Side-chain swaps in a minibinder against a bacterial nucleotidyltransferase domain

The surface covered by this binder belongs to a bacterial polymerase beta nucleotidyltransferase domain-containing protein. It runs from a helix rich in methionine, leucine and arginine, across strands and loops bearing acidic and aromatic side chains, to another helix that presents proline, isoleucine and glutamate. The binder was a 63-residue design with two helices. All structures were modelled, and whether a swap strengthened, weakened or maintained binding was computed rather than measured.

Target sequence: MDRNDALDIARKFASAVHANYHCRSVFLFGSHARGMNREESDIDIAVILEEFKNPMDIRLELMRLRRKIDSRIEPHPFRAKDFTPSNPIAHEILKSGRRIKTEAQPRWEKQQKKGKPISANPLI

Starting binder: NSPEQDHLDLKLRAIQKMYAWLERMLKKVGSGASKRFIRNEMAKTMAWIKQTKRDLVELAASQ

Predicted starting complex, target first:
């Protein structure tokens, strides 16, 4: 599997995560993020959630979610408050990983670029 | 298999993959403090593996 395939898989997973959880960000990391070791490696995906109660429960939920996408996904959940450079694991992911954008820019960003700032905010 | 057994099987597989992933991270971090942090996480993960294996044995004995 090449890097573009891993990126496409990561984008699909990130979209599913954003649809089901209060997700701050998603990172692709490990060998697929750098285009190394392309064969039969796990697709390591860090999932930064605003909060969750039990780390193992959320990991198992994410493993079930990956079944709809690709079984090579290895999800790694983090609480957003713990995903800082002072955490050595987070530091490595921030340094060498790739943040995954959802498949499209948020609609409010697209509106801003047309000169309609977030004031199209729906009544928010 | 029972819902309880399926849950414990999935949990054990997840924890074992987490341990293997921590081993890979240990190779990537450079500082002794960072390695010590990861080794502590590995020790906690190994304790979870051992406990989950015990839970599976106990569940099997109760069936």
């Amino acid at each position: 599997m090449d890097r573009n395939d891993a990126l496409d898989i990561a984008r699909k997973f990130a979209s599913a995560v954003h649809a089901n959880y209060h997700c701050r960000s998603v990172f692709l990391f490990g060998s697929h993020a750098r285009g190394m070791n392309r064969e039969e490696s796990d697709i390591d995906i860090a999932v930064i959630l605003e909060e969750f109660k039990n780390p193992m429960d959320i990991r198992l939920e994410l493993m079930r979610l990956r079944r709809k996408i690709d079984s090579r996904i290895e999800p790694h959940p983090f609480r957003a408050k713990d995903f800082t450079p002072s955490n050595p694991i987070a530091h490595e992911i921030l340094k060498s990983g790739r943040r995954i954008k959802t498949e499209a820019q948020p609609r409010w960003e697209k509106q801003q670029k047309k000169g309609k700032p977030i004031s199209a905010n729906p009544l928010i | 298999n029972s819902p309880e057994q399926d849950h414990l099987d999935l949990k054990l597989r997840a924890i074992q993959k987490m341990y293997a992933w921590l081993e890979r991270m240990l190779k990537k971090v450079g500082s002794g403090a960072s390695k010590r942090f990861i080794r502590n996480e590995m020790a906690k993960t190994m304790a979870w593996i051992k406990q989950t294996k015990r839970d599976l044995v106990e569940l099997a004995a109760s069936q």

Each variant was made from the best design so far, called the reference, and compared with it. Swaps always refer to the binder, and they were carried forward only when a variant became the reference.

The first variant, W21Y, altered the binder's first helix where Trp21 lay against the target's Phe29, His76 and Ile89. It ranked lower than the starting design. Tyrosine reached the same partners, so the contacts did not explain the drop, though its hydroxyl may have been poorly suited to this largely nonpolar patch.

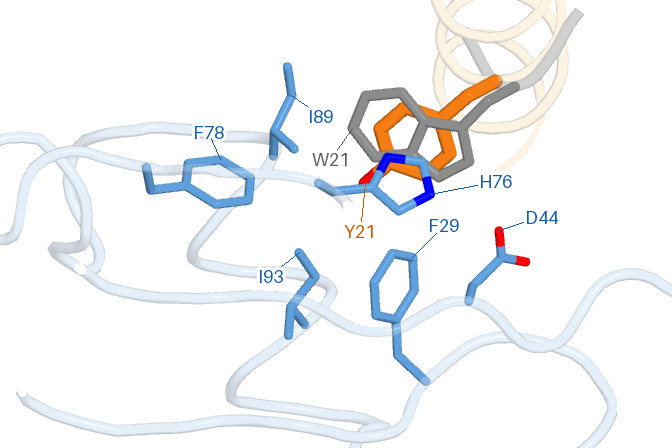
W21Y, with the old side chain in gray, the new one in orange, and target residues including Phe29, His76 and Ile89 in blue. Only one of the repeated predictions is pictured each time, with dashes for its possible hydrogen bonds; the text goes by what most predictions agree on, which may be fewer bonds.

L10D+M25R put charges in place of binder Leu10, which touched target Leu60 and Arg64, and binder Met25, which touched target Ile89 and Glu92. Predicted binding was essentially unchanged, and the reference stayed. The aspartate formed a salt bridge with target Arg67, and the arginine with target Glu92. Elsewhere, among other shifts, binder Lys11 paired with target Asp57 while binder Arg24 parted from target Asp44. The new polar interactions may have just offset the lost packing.

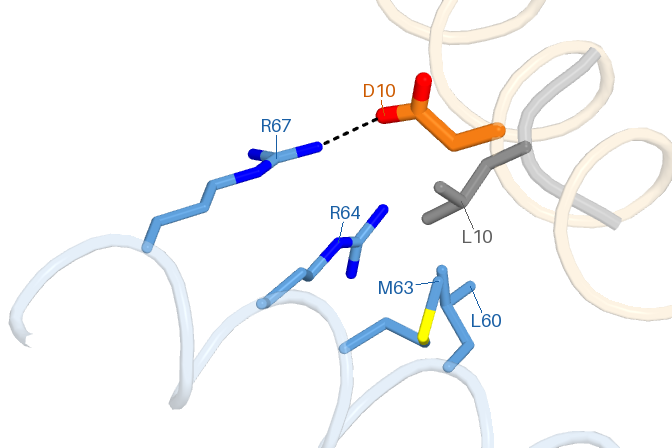
L10D beside target Leu60, Met63, Arg64 and Arg67.

A14W enlarged binder Ala14, whose methyl group rested on target Met63. This variant was a far poorer predicted binder. It could not be placed reliably on the target, suggesting that the first helix sat too close to the surface here to admit an indole ring.

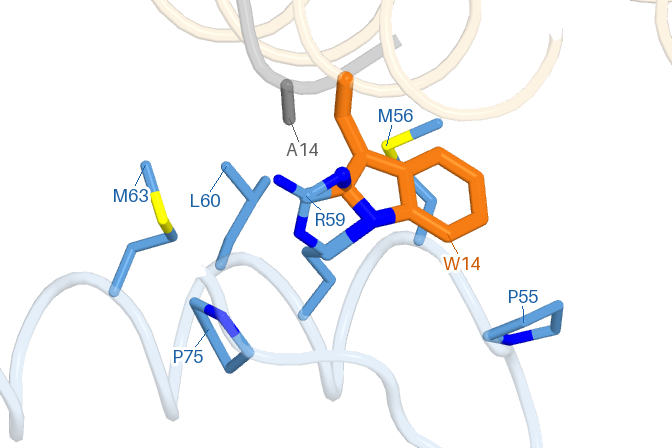
A14W among target residues including Met56, Arg59, Leu60 and Met63.

On the second helix, I38V trimmed binder Ile38, a neighbour of target Ile89. The variant ranked higher and became the reference. Valine still met Ile89, while binder Leu10 lost touch with target Arg64 and binder Val29 with target Glu92. These changes did not account for the gain, but the shorter side chain perhaps let the helices settle more comfortably.

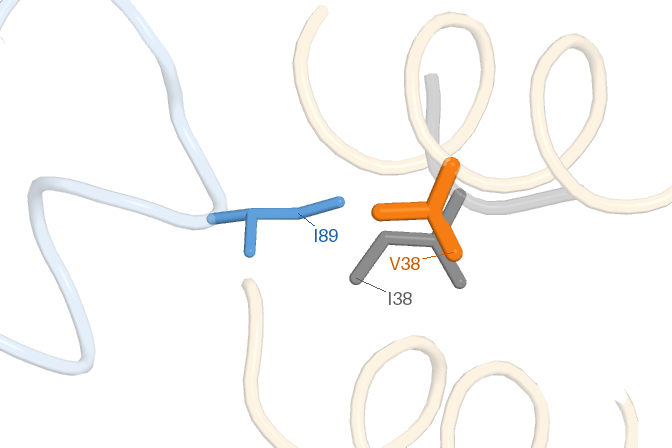
I38V next to target Ile89.

W21E+K28H replaced binder Trp21, on the target's Phe29, His76 and Ile89, and binder Lys28, which in this reference leaned on target Glu92. The result was expected to be a much weaker binder. No dependable model of the complex emerged. Putting a carboxylate where an aromatic ring had covered nonpolar surface was the likelier cause, although the two swaps were not separated.

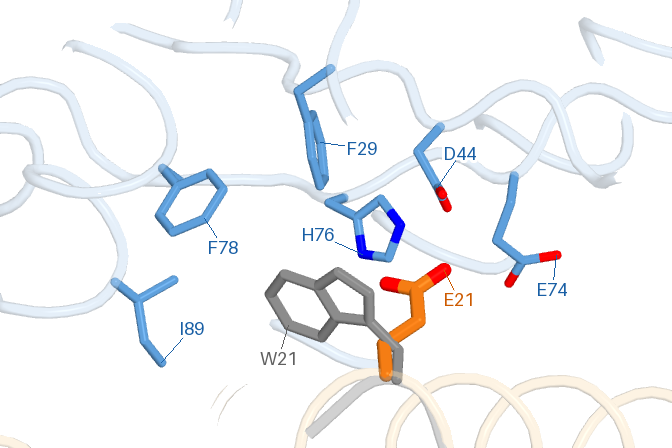
W21E laid onto the earlier design's pose, near target residues including Phe29, Asp44, His76 and Ile89.

F37Y+V38Y introduced adjacent tyrosines where binder Phe37 covered target Asn87, Pro88 and Ile89, and binder Val38 met that same isoleucine. It ranked far lower. Its position on the target was left uncertain. The added bulk and hydroxyls may have been too much for a closely fitted site, but neither tyrosine could be blamed individually.

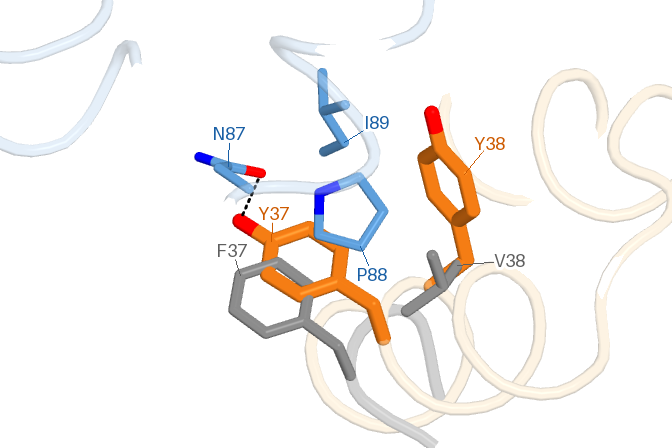
F37Y+V38Y beside target Asn87, Pro88 and Ile89.

L22Y changed binder Leu22, which only grazed target Ile89. The swap gave a poorer predicted binder. Tyrosine actually made fuller contact with Ile89, so more contact did not guarantee a better design. One possibility is that the ring crowded the other binder side chains gathered around this target residue.

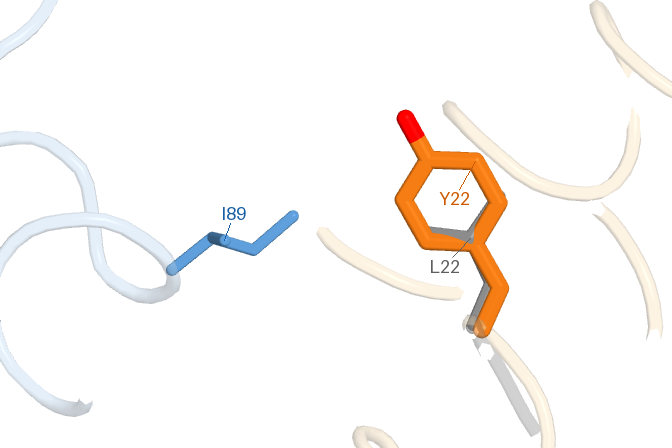
L22Y and target Ile89.

In I15S+W21F, serine replaced binder Ile15, which lay on target Met56, and phenylalanine replaced binder Trp21 against target Phe29, His76 and Ile89. The variant was expected to be a stronger binder, and both swaps joined I38V in the reference. Phe21 kept the tryptophan's partners, Ser15 scarcely reached Met56, and binder Leu10 regained target Arg64. A compact ring with no polar group plausibly suited the patch, in keeping with the tyrosine result, though the serine may also have contributed.

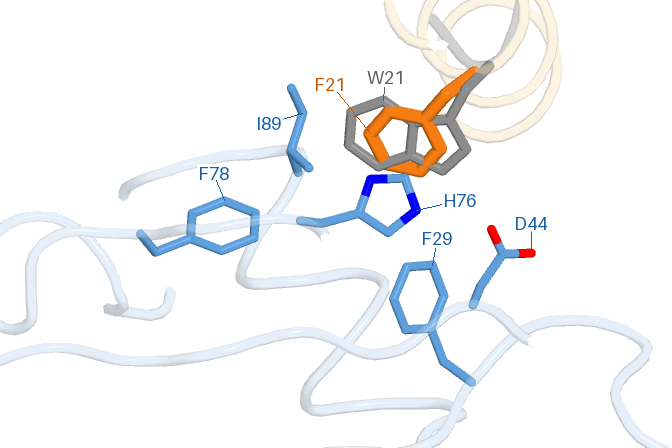
W21F with target Phe29, Asp44, His76, Phe78 and Ile89.

M25W placed tryptophan at binder Met25, which stretched across target Ile89 and Glu92. This design ranked far below the reference. The partners were unchanged and offered no explanation. Since arginine had been tolerated here alongside L10D, the site may accept a slender, flexible chain more readily than a broad, rigid ring.

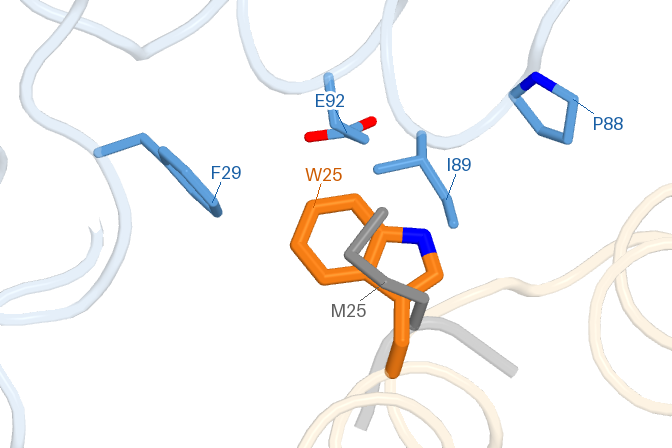
M25W near target Phe29, Pro88, Ile89 and Glu92.

S34F+F37S in effect moved a phenyl ring one turn along the second helix. Binder Ser34 had touched target Pro88, and binder Phe37 had spanned target Asn87, Pro88 and Ile89. A much poorer predicted binder resulted. Phe34 reached only the proline, which Ser37 hardly brushed. The relocated ring apparently could not replace the broader coverage, although it may also have been harmful in itself.

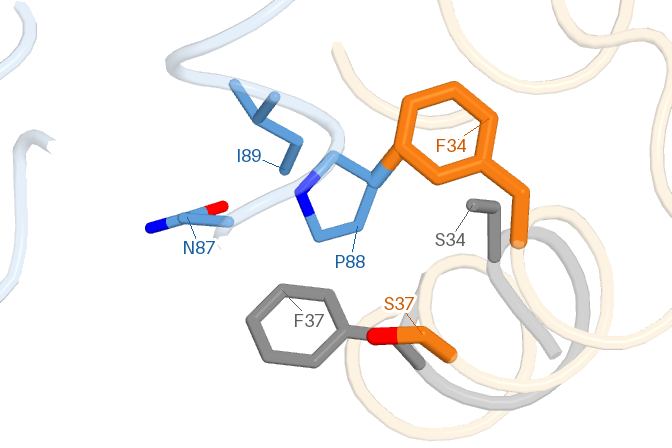
S34F+F37S alongside target Asn87, Pro88 and Ile89.

F21H exchanged the ring of binder Phe21, seated on target Phe29, His76 and Ile89, for an imidazole. The variant was expected to be a weaker binder. Histidine retained Phe29 and His76 but lost Ile89, while binder Lys17 added packing against target Asp42. The smaller, more polar ring probably covered the hydrophobic patch less well.

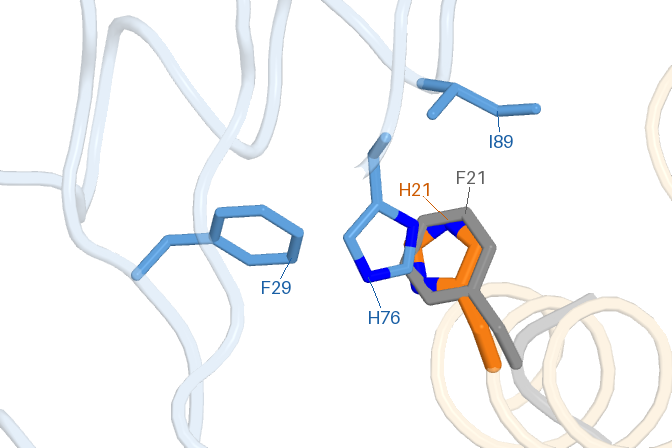
F21H facing target Phe29, His76 and Ile89.

A14I+L22W added bulk at binder Ala14, against target Met63, and at binder Leu22, on the fringe of target Ile89. It ranked far lower. Modelling found no trustworthy arrangement of the two proteins. Both positions had already responded poorly to larger residues, so crowding at either or both was a reasonable inference.

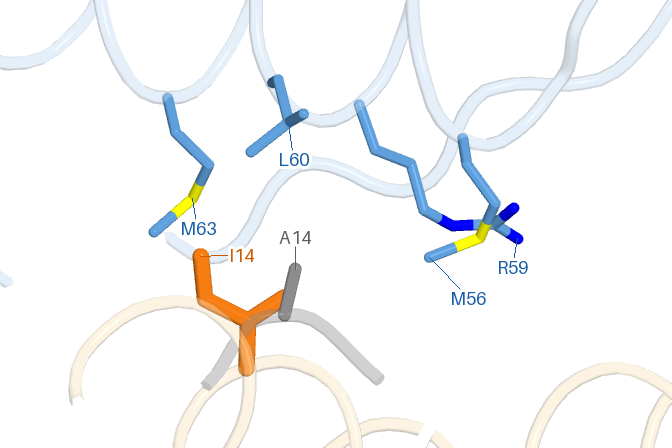
A14I with target Met56, Arg59, Leu60 and Met63.

G32S modified binder Gly32, at the start of the second helix, which had no persistent contact with the target. The ranking was about the same, and the swap was not kept. Serine likewise found no steady partner, which probably explained why it mattered so little.

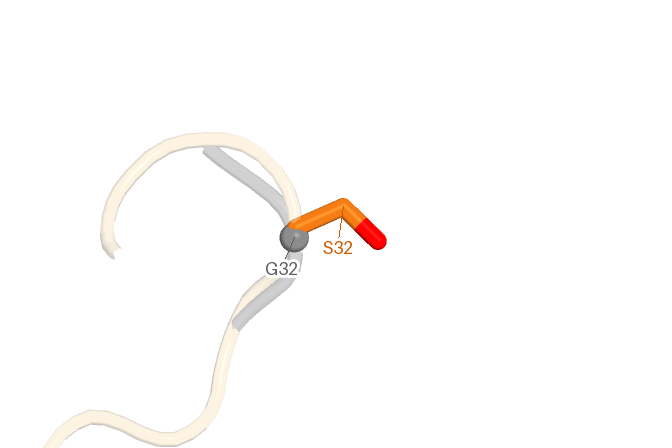
G32S, with no target residue near enough to be drawn.

L10I+A14L changed binder Leu10, on target Leu60 and Arg64, together with binder Ala14, on target Met63. The pair made a poorer predicted binder. Ile10 kept only Leu60, whereas Leu14 spread over target Met56, Arg59, Leu60 and Met63. Those extra contacts may have reflected crowding more than fit, though the loss of Arg64 or isoleucine's lower helix propensity could also have mattered.

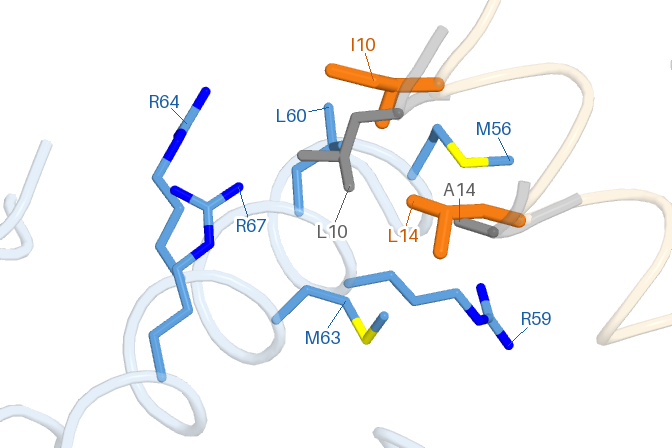
L10I+A14L along target Met56, Arg59, Leu60, Met63, Arg64 and Arg67.

R13F+W48I replaced binder Arg13, which sat near the similarly charged target Arg66, and binder Trp48, which lay against target Met56. The variant ranked higher, and both swaps entered the reference. Phe13 now rested on target Met63, and Ile48 maintained the contact with Met56. Trading charge repulsion for nonpolar packing was a plausible reason, but the share due to each swap was unknown.

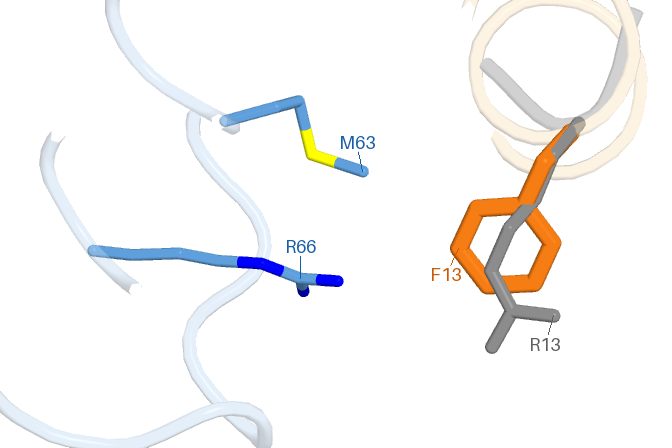
R13F beside target Met63 and Arg66.

A14L+R24H combined leucine at binder Ala14, still against target Met63, with histidine at binder Arg24, which only skimmed target Asp44. It was expected to be a far weaker binder. Leu14 met target Arg59 instead of Met63, His24 hydrogen-bonded to target Arg34, and binder Lys17 gained a salt bridge with target Glu74. Meanwhile, binder Leu10 lost target Met63 and Arg64, and binder Lys11 lost target Leu60. This pattern suggested that leucine had levered that stretch of helix away, although an effect of the histidine could not be excluded.

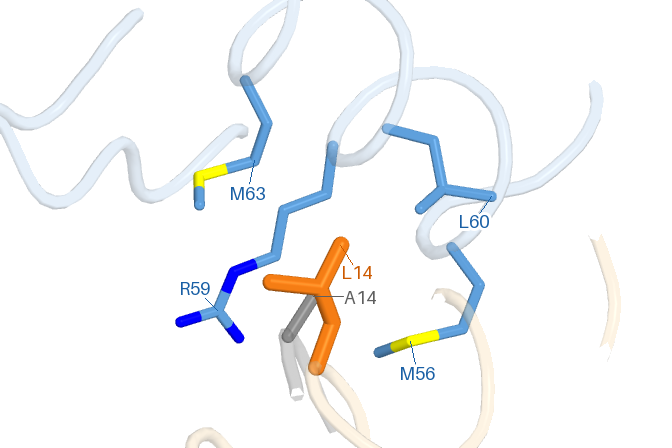
A14L among target Met56, Arg59, Leu60 and Met63.

E41Q+K50E neutralized binder Glu41 and reversed the charge of binder Lys50, neither of which consistently touched the target. Predicted binding held roughly level, so the reference was retained. The new side chains also stayed out of the interface, where charge appeared to have little net influence at these positions.

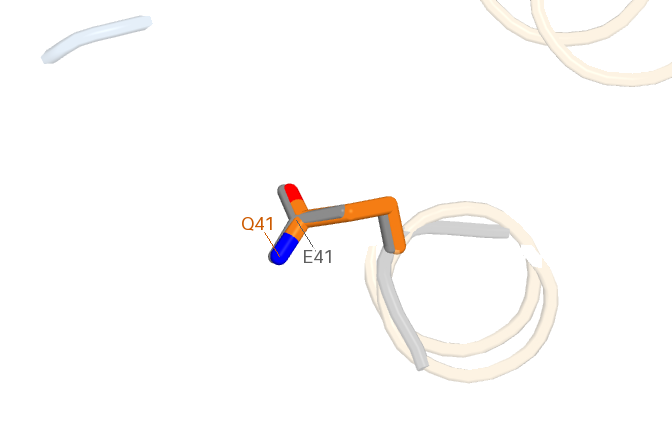
E41Q, with no target residue within drawing range.

M18N+V38I put an amide at binder Met18, which ran alongside target Arg59, and restored isoleucine at binder Val38, by then only lightly touching target Ile89. The variant ranked about level with the reference and was not adopted. Asn18 stayed against Arg59 and added a hydrogen bond to it, while Ile38 met Ile89 more fully. Because valine had earlier outranked isoleucine, the swaps may have offset each other, though the surrounding design had changed since then.

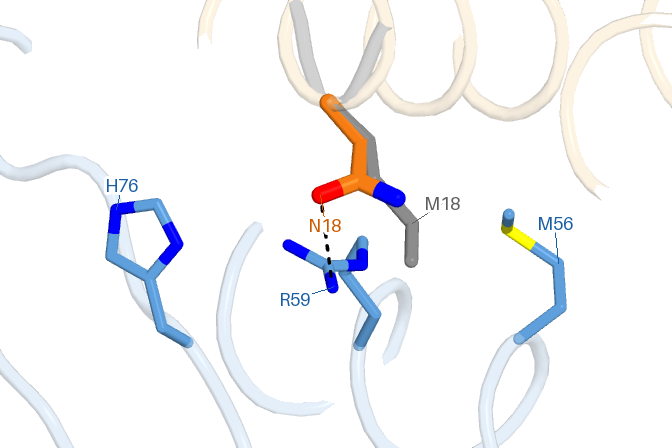
M18N near target Met56, Arg59 and His76.

The best design overall carried R13F+I15S+W21F+I38V+W48I. It ranked far higher than the start, and its interface was predicted with confidence.

Final binder: NSPEQDHLDLKLFASQKMYAFLERMLKKVGSGASKRFVRNEMAKTMAIIKQTKRDLVELAASQ

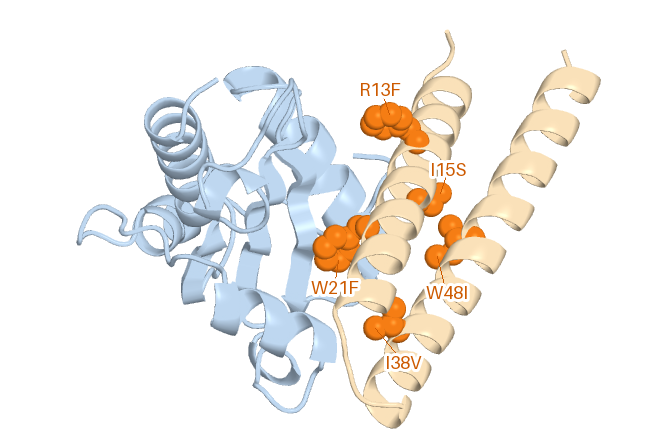
The whole final complex, with the target in pale blue, the binder in pale orange and side chains that differ from the start as orange spheres.

Taken together, the predictions favored closely fitted nonpolar side chains across three parts of the target. Against the target helix running from Met56 to Arg64, the binder used Leu10, Lys11, Phe13, Ala14, Met18 and Ile48. Alanine was preferred at position 14, since every variant with something larger there ranked lower. Phenylalanine at position 13, which removed a positive charge beside target Arg66, was favored together with isoleucine at 48.

On the target's Phe29, His76 and Ile89, the predictions favored a hydrophobic aromatic ring at binder position 21. Phenylalanine, accompanied by serine at 15, did best, while variants with tyrosine, histidine or glutamate fell behind their references. Nearby, binder Lys17 supplied a salt bridge to target Asp42.

Around the target's Pro88, Ile89 and Glu92, the favored binder had a flexible Met25, a small Ser34, the ring of Phe37 and a compact Val38. The predictions argued against large aromatic residues at binder positions 22 and 25, paired tyrosines at 37 and 38, and moving the ring from 37 to 34. Variants that added salt bridges or hydrogen bonds at best broke even, so the modelled preference was chiefly for nonpolar side chains sized to the space available.